# Minibinder substitutions against an Actinoplanes NTF2 family protein

The target was a nuclear transport factor 2 (NTF2) family protein from Actinoplanes, or possibly one domain of it. The starting design was a 63-residue minibinder.

Target sequence: MSELASRLVRVLDEKRYDAMASVFTEDAVVATPTGEARGLAALVEKAQTNRPDGVMTQSFLTNQLITVDGATATIDANLLVVFIREGGSSNLFGERYHLTAVRTAHGWRISRVGGTPLWEAPVPDLKRLVP

Starting binder: SHHFIMPPLAALVFDSPVEYLVAMAKEGGLDPEEYKKKAEKATPDEYMALMREVMRAIIKRNQ

Folding the sequences together gives this model.
Amino acid sequence: MSELASRLVRVLDEKRYDAMASVFTEDAVVATPTGEARGLAALVEKAQTNRPDGVMTQSFLTNQLITVDGATATIDANLLVVFIREGGSSNLFGERYHLTAVRTAHGWRISRVGGTPLWEAPVPDLKRLVP
Amino acid sequence: SHHFIMPPLAALVFDSPVEYLVAMAKEGGLDPEEYKKKAEKATPDEYMALMREVMRAIIKRNQ
């Protein structure tokens, strides 16, 4: 279960959008207080649109509280993510994630990502050390 | 401009920072077309000021 949560943030950070099928169910939902997106294809499209080559992220999904009930599980966790931009300001986001996962023939997959943004702050003068 | 970066979950839901701000404006009971026009022309500082206005409106509406 903890590996699944790690894969979620790793595929996004590493821009491995073709690997999102190993993380999400086909009908997965991502919800914010102001809207949601449904379906793996929609999630892939939005991730690609909003993570261009000039943006790097490094994500930390920690303090996981995991509950398993049969073929369903929930994961509550803290997200810290650094958005790193070349030639511009960088940003930190703090969020609370609420994940729902289901067991499939290929292992556990995330069926829902919900949660609440908690805070953000600019990070001036952050330097990207890799291309 | 990437100064309009959305929180990570919003980046999976919305097609752009402008669309995210417009959805937030609707939640606050503000005119979405007015805020769309403002956000499309905004500098990064102006976008953050608009988002602060929107956040205040949401807070008031929930009181």
């Amino acid at each position: 279960m903890s590996e699944l949560a790690s894969r979620l943030v790793r595929v996004l950070d590493e821009k491995r959008y073709d690997a999102m099928a190993s993380v999400f169910t086909e009908d997965a939902v991502v919800a914010t207080p102001t809207g949601e997106a449904r379906g793996l294809a929609a999630l892939v499209e939005k991730a690609q649109t909003n993570r261009p080559d000039g943006v790097m992220t490094q994500s930390f999904l920690t303090n996981q509280l995991i509950t398993v009930d049969g073929a369903t599980a929930t994961i509550d966790a803290n997200l810290l993510v650094v958005f790193i931009r070349e030639g511009g300001s960088s940003n930190l986001f703090g969020e609370r994630y609420h994940l729902t996962a289901v067991r499939t023939a290929h292992g556990w997959r995330i069926s829902r990502v919900g949660g609440t943004p908690l805070w953000e702050a600019p990070v001036p003068d952050l330097k990207r050390l890799v291309p | 401009s990437h100064h309009f970066i959305m929180p990570p979950l919003a980046a999976l839901v919305f097609d752009s920072p402008v669309e995210y701000l417009v959805a937030m404006a609707k939640e606050g009971g503000l005119d979405p077309e007015e805020y769309k026009k403002k956000a499309e022309k905004a500098t990064p500082d102006e976008y953050m000021a608009l988002m602060r206005e929107v956040m205040r409106a949401i807070i008031k509406r929930n009181q």

The site spanned the target's strands, helices and nearby loops. Its hydrophobic residues included Leu12, Val30, Val81, Phe83 and Tyr97, and its polar ones included Thr34, Lys46, Asn50 and Arg85. The binder met it mainly through its N-terminal loop, its short first helix and the loop that followed.

All structures and binding effects here were computed, not measured, and may be mistaken. Each mutant was built on the best design so far and compared with it. Substituted residues belong to the binder, and the partners named for them belong to the target.

## His2Asn + His3Ser + Phe14Tyr

In the starting binder, His2 rested on target Pro52 and His3 grazed Arg85. Phe14 lay against Thr34 and hydrogen bonded to Asn50 through its backbone. Introducing the three substitutions gave much tighter predicted binding, and this mutant became the best design so far.

Asn2 kept the Pro52 contact, Ser3 settled against Arg85, and binder Asp45 formed a salt bridge with that arginine. Tyr14 retained the phenylalanine's contacts and added hydrogen bonds to Thr34 and to the backbone of Thr34 and Gly35. Its hydroxyl plausibly suited this polar edge, although the gain could not be assigned to one substitution.

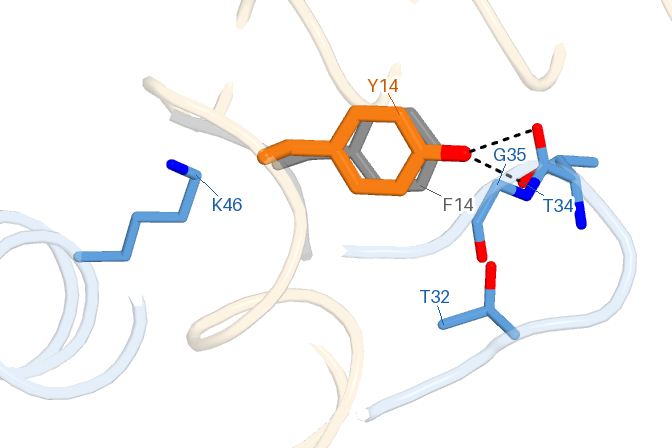
Phe14Tyr beside target Thr32, Thr34, Gly35 and Lys46, with the old side chain in gray, the new one in orange and target residues in blue. Only one of the repeated predictions is pictured each time, with dashes for its possible hydrogen bonds; only those that persist from model to model count as bonds in the text.

## Ser3His + Met6Leu + Ser16Thr

Binder Ser3 sat against target Arg85, Met6 lay on Asn50, and Ser16 only brushed Asn50. In the model, these substitutions rendered the binder far less sticky toward the target.

His3 left Arg85, Leu6 made only glancing contacts, and Thr16 had no lasting partner. Binder Asn2 also came off target Pro52, suggesting that the N-terminal loop had loosened.

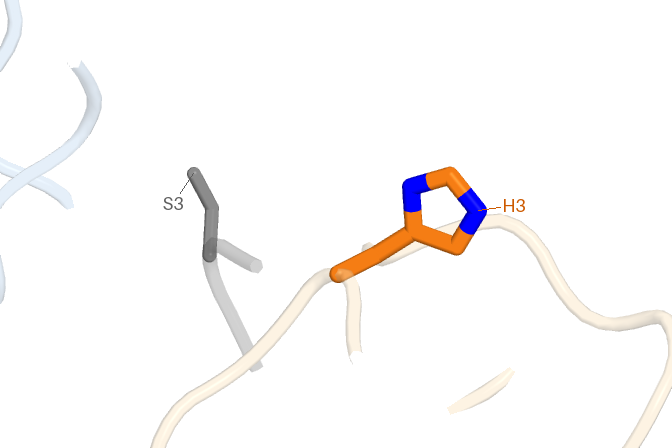
Ser3His, with the old binder laid onto the new pose and no target residue close enough to draw.

## Ala10His + Asp15Asn + Met48Tyr

Binder Ala10 and Met48 lightly touched target Thr32 and Asn91, respectively, while Asp15 formed a salt bridge with Lys46. Bearing these substitutions, the binder was predicted to bind much less strongly.

His10 pressed on Thr32 and Pro117, Asn15 hydrogen bonded to Lys46, and Tyr48 skimmed Glu120. The salt bridges from binder positions 15 and 45 were both gone. Weaker charge pairing and added bulk at position 10 were both possible causes.

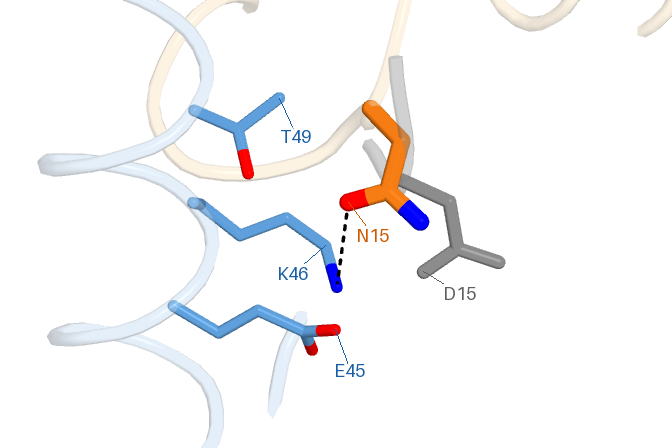
Asp15Asn near target Glu45, Lys46 and Thr49.

## Ala11Ile + Ala23Leu + Arg52Gln

Binder Ala11 touched target Arg51 and made a backbone hydrogen bond to Asn50, while Ala23 grazed Thr34. Arg52 hydrogen bonded to Asn91, lay on Pro122 and formed a salt bridge with Glu120. The mutant was expected to bind about as well as the best design so far, and it was not carried forward.

Ile11 kept the backbone bond and contacted Ala47, Asn50 and Pro52. Leu23 stayed marginal, and Gln52 gave up the arginine's polar bonds. Gains around position 11, together with new hydrogen bonds from binder Asn2, may have offset the losses.

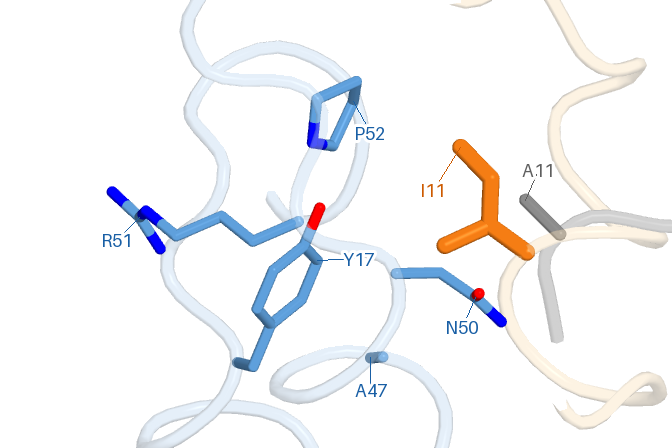
Ala11Ile among target Tyr17, Ala47, Asn50, Arg51 and Pro52.

## Asn2Asp

Binder Asn2 rested on target Pro52. The mutant showed far poorer predicted binding.

Asp2 left Pro52 and made only faint contact with Arg85, which binder Ser3 no longer lay against. Asparagine and aspartate are nearly the same size, so charge was the likely cause. A carboxylate may have been unwelcome near target Asp53, displacing the loop.

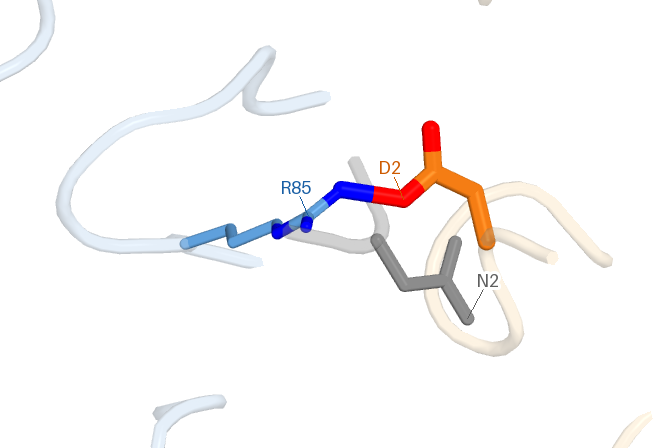
Asn2Asp near target Arg85, with the old binder laid onto the new pose.

## Met6Phe + Leu9Pro + Asp45Glu

Binder Met6 lay on target Asn50, Leu9 nestled against Val30, Tyr97, Val113 and Gly114, and Asp45 paired with Arg85. Relative to the best design so far, these substitutions made a much poorer predicted binder.

The complex could not be modelled reliably, so no new contacts could be read. Pro9 was a reasonable suspect, because it removed a well-packed leucine and could have distorted the first helix, but it was not tested alone.

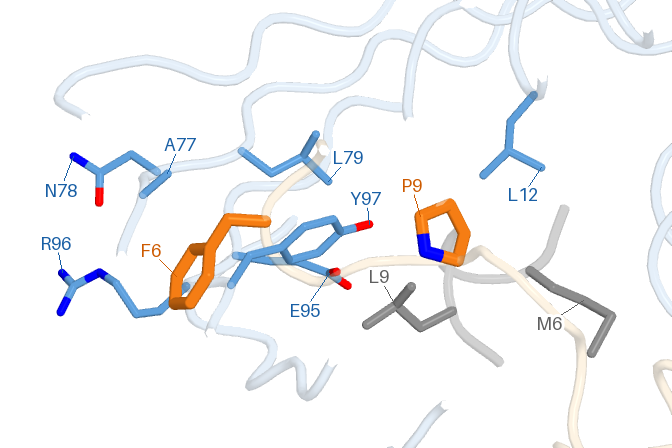
Leu9Pro and Met6Phe, laid onto the earlier design's pose, near target Leu12, Leu79, Glu95 and Tyr97.

## Ile5Val + Pro7Ser + Glu27Phe

Binder Ile5 contacted target Phe83, Arg85 and Phe93, Pro7 touched Phe93, and Glu27 touched Thr34. Introducing these substitutions led to much looser modelled binding.

Ser7 and Phe27 kept their predecessors' partners, but Val5 held no stable contact, and binder Ser3 and Asp45 lost their hold on target Arg85. Valine may have been too short for the aromatic patch, and losing the proline may have made the loop floppier.

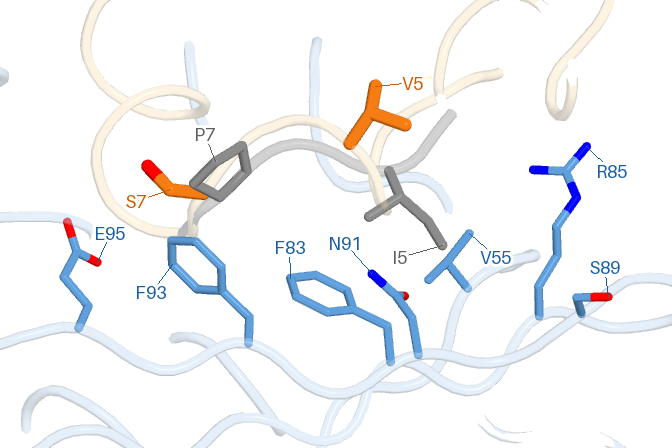
Ile5Val and Pro7Ser near target Phe83, Arg85, Asn91 and Phe93.

## Ala10Leu

Binder Ala10, in the first helix, just reached target Thr32. The substitution rendered the binder far less sticky toward the target in the prediction.

Leu10 contacted Thr32 more fully, but binder Val13 lost that residue and Asn2 lost target Pro52. A larger side chain here probably nudged the helix out of place, which would also fit the earlier mutant carrying His10.

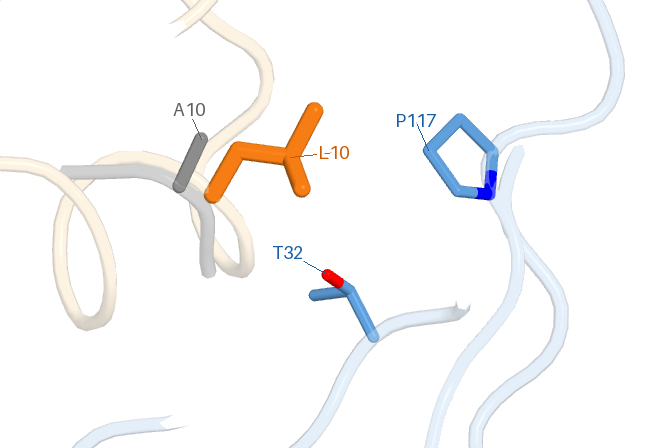
Ala10Leu beside target Thr32 and Pro117.

## Pro8Gln

Binder Pro8, at the start of the first helix, lay against target Leu79, Val81 and Phe83. Bearing glutamine there, the binder was predicted to bind more strongly, and this mutant became the best design so far.

Gln8 kept Val81 and Phe83, reached Leu12, and hydrogen bonded to Arg51 and Ser59. The pocket had hydrophobic walls but also polar groups that proline could not satisfy. Glutamine probably served both, with its methylenes along the walls and its amide making the bonds.

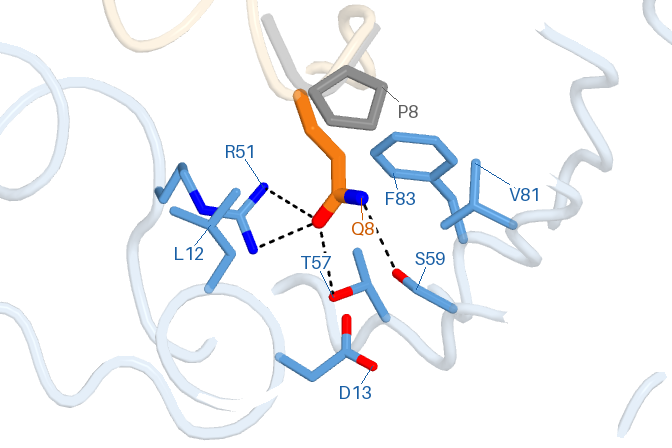
Pro8Gln among target Leu12, Arg51, Ser59, Val81 and Phe83.

## Leu9Phe

Binder Leu9 occupied the pocket lined by target Val30, Tyr97, Val113 and Gly114. The mutant was expected to bind less tightly than the best design so far.

Phe9 reached additional residues, including Leu8 and Leu79, while binder Gln8 shifted off target Phe83. The ring may have overfilled the pocket, so touching more of the target brought no predicted benefit.

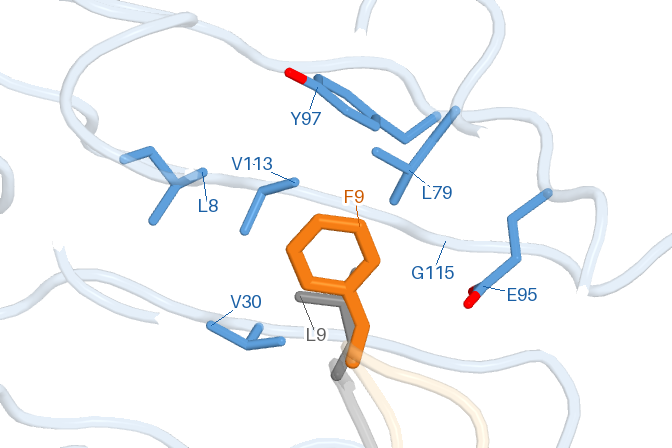
Leu9Phe among target Leu8, Val30, Leu79, Tyr97 and Val113.

## Gln8Arg + Tyr14Phe + Asp15Gly

Binder Gln8 hydrogen bonded to target Arg51 and Ser59, Tyr14 bonded to Thr34 and Gly35, and Asp15 paired with Lys46. The mutant showed much poorer computed binding.

The binder adopted a different pose. Arg8 found no consistent partner, Gly15 made only light contacts, and Phe14 moved into a hydrophobic patch including Leu12, Met20, Phe24 and Val30. Removing these polar anchors together, and introducing a positive charge near target Arg51, probably undermined the original placement.

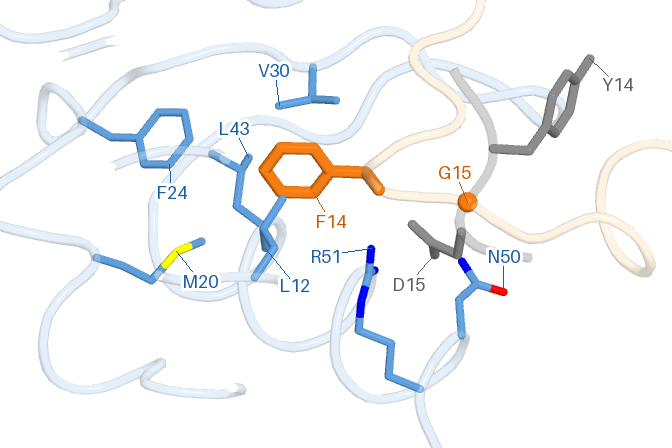
Tyr14Phe and Asp15Gly, with the old binder laid onto the new pose, near target Leu12, Met20, Phe24, Val30, Asn50 and Arg51.

## Ser1Pro + Pro17Thr + Met48Ile

Binder Ser1 and Pro17 brushed target Pro52 and Asn50, respectively, and Met48 lay on Asn91. Relative to the best design so far, these substitutions made a far poorer predicted binder.

Pro1 and Thr17 had no lasting contacts, and Ile48 only skimmed Asn91 and Glu120. Binder Gln8 also lost its hydrogen bond to target Arg51. These changes hinted at a shift in seating but did not clearly explain so large a drop.

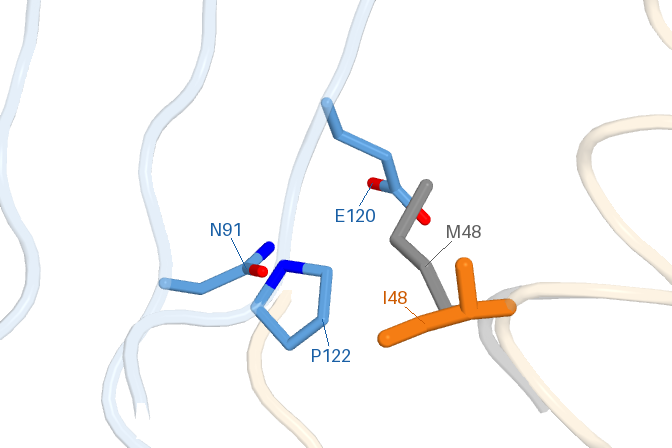
Met48Ile near target Asn91, Glu120 and Pro122, with the old binder laid onto the new pose.

## Ser1Tyr + Gln8Ile + Leu9Phe

Binder Ser1 grazed target Pro52, Gln8 bonded to Arg51 and Ser59, and Leu9 filled the pocket by Val30 and Tyr97. Introducing these substitutions gave looser predicted binding.

Tyr1 remained peripheral. Ile8 touched Leu12, Arg51 and Val81 but could not make the amide's hydrogen bonds, and Phe9 again reached Leu8 and Leu79. Because Leu9Phe alone had already lowered predicted binding, the separate effect of Ile8 was unclear.

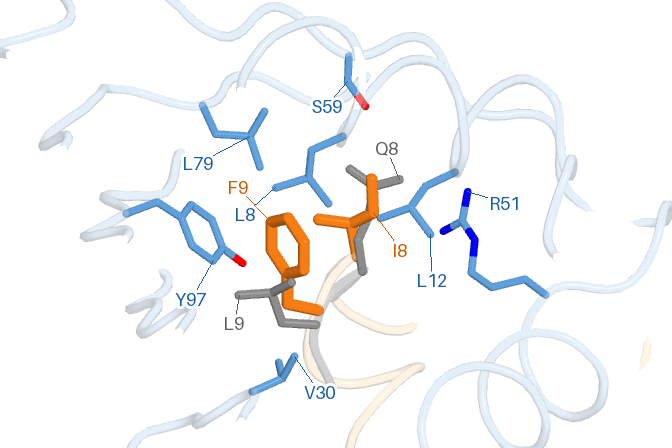
Gln8Ile and Leu9Phe near target Leu8, Leu12, Val30, Arg51, Ser59, Leu79 and Tyr97.

## Leu9His + Val13Leu + Asp45Tyr

Binder Leu9 sat by target Val30 and Tyr97, Val13 lay across Val30, Thr32, Gly35 and Glu36, and Asp45 paired with Arg85. These substitutions rendered the binder much less sticky in the model.

No trustworthy pose emerged. A polar ring in a hydrophobic pocket, crowding at position 13 and the loss of an acidic partner for the arginine could each have contributed.

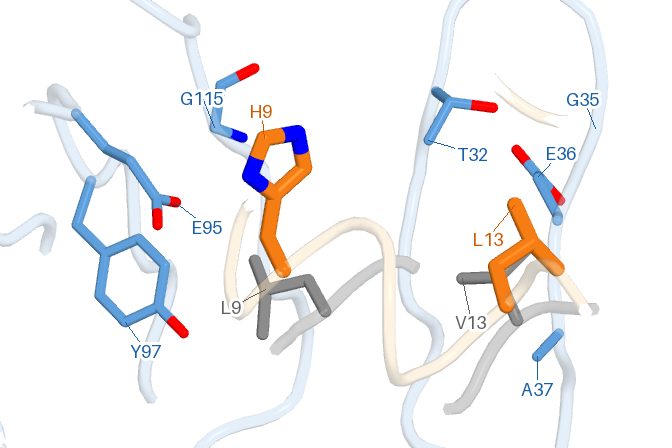
Leu9His and Val13Leu near target Thr32, Gly35, Glu36, Glu95 and Tyr97.

## Ser3Lys + Leu12Ile + Ala23Leu

Binder Ser3 lay against target Arg85 and bonded to it through the backbone. Binder Leu12 contacted the target's own Leu12, Val30 and Ala47, and Ala23 grazed Thr34. Bearing these substitutions, the binder was predicted to bind less strongly.

Lys3 kept only the backbone bond, Ile12 no longer reached target Leu12, and Leu23 had no regular partner. Lysine's charge beside an arginine, or isoleucine's earlier branching, may have spoiled the fit.

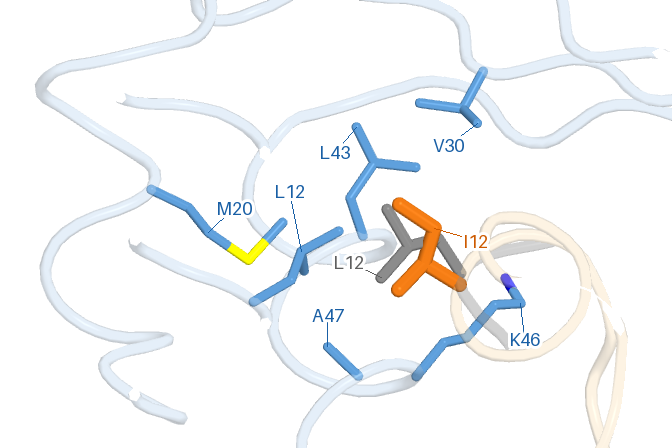
Leu12Ile among target Leu12, Met20, Val30, Leu43 and Ala47.

## Arg52Trp

Binder Arg52, in the fourth helix, hydrogen bonded to target Asn91 and formed a salt bridge with Glu120. The mutant was expected to bind less tightly than the best design so far.

Trp52 lay against Glu120 without either bond, and binder Ile5 and Pro44 came off target Arg85. The earlier Gln52 mutant had lost the same bonds at no net predicted cost, so either its other substitutions compensated or tryptophan's bulk added to the harm here.

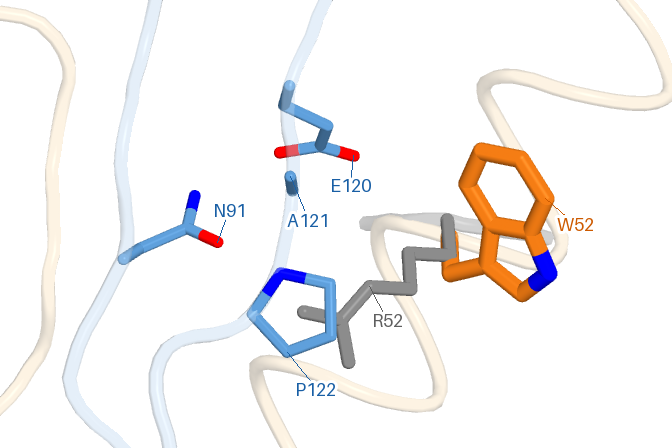
Arg52Trp near target Asn91, Glu120, Ala121 and Pro122.

## Final design

The best design overall carried His2Asn + His3Ser + Pro8Gln + Phe14Tyr. It was predicted to bind far better than the starting binder, and its interface was modelled with confidence.

Final binder: SNSFIMPQLAALVYDSPVEYLVAMAKEGGLDPEEYKKKAEKATPDEYMALMREVMRAIIKRNQ

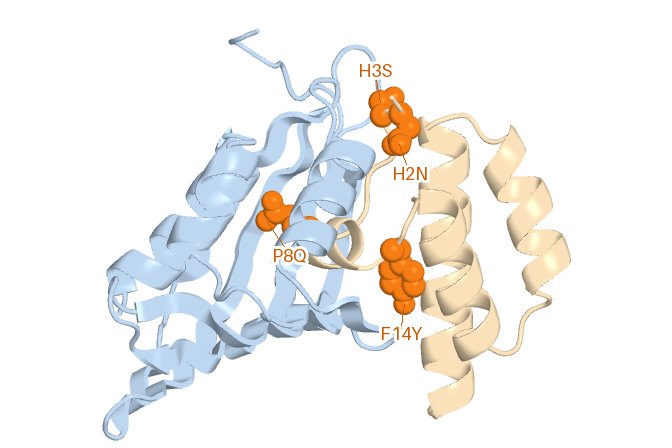
The whole final complex, with the target in pale blue, the binder in pale orange and the side chains that differ from the start as orange spheres.

## What the target wants from a binder

The predictions favored a snug aliphatic core, with binder Leu9, Leu12 and Val13 gathered around target Val30, and Ile5 covering target Phe83 and Phe93. They also favored side chains that could both pack and hydrogen bond: binder Gln8 reaching target Arg51 and Ser59, and binder Tyr14 reaching target Thr34 and Gly35. Of the substitutions kept, only Pro8Gln was tested alone.

At the rim, the favored design paired binder Asp15, Asp45 and Arg52 with target Lys46, Arg85 and Glu120, respectively. It had small, neutral polar residues at binder positions 2 and 3, and alanine at position 10.

The clearest things to avoid, each predicted to weaken binding on its own, were aspartate at binder position 2, phenylalanine at 9, leucine at 10 and tryptophan at 52. Proline or histidine at position 9 was also suspect, though only from combined substitutions. Overall, the predictions favored close fit and matched polar groups over added bulk.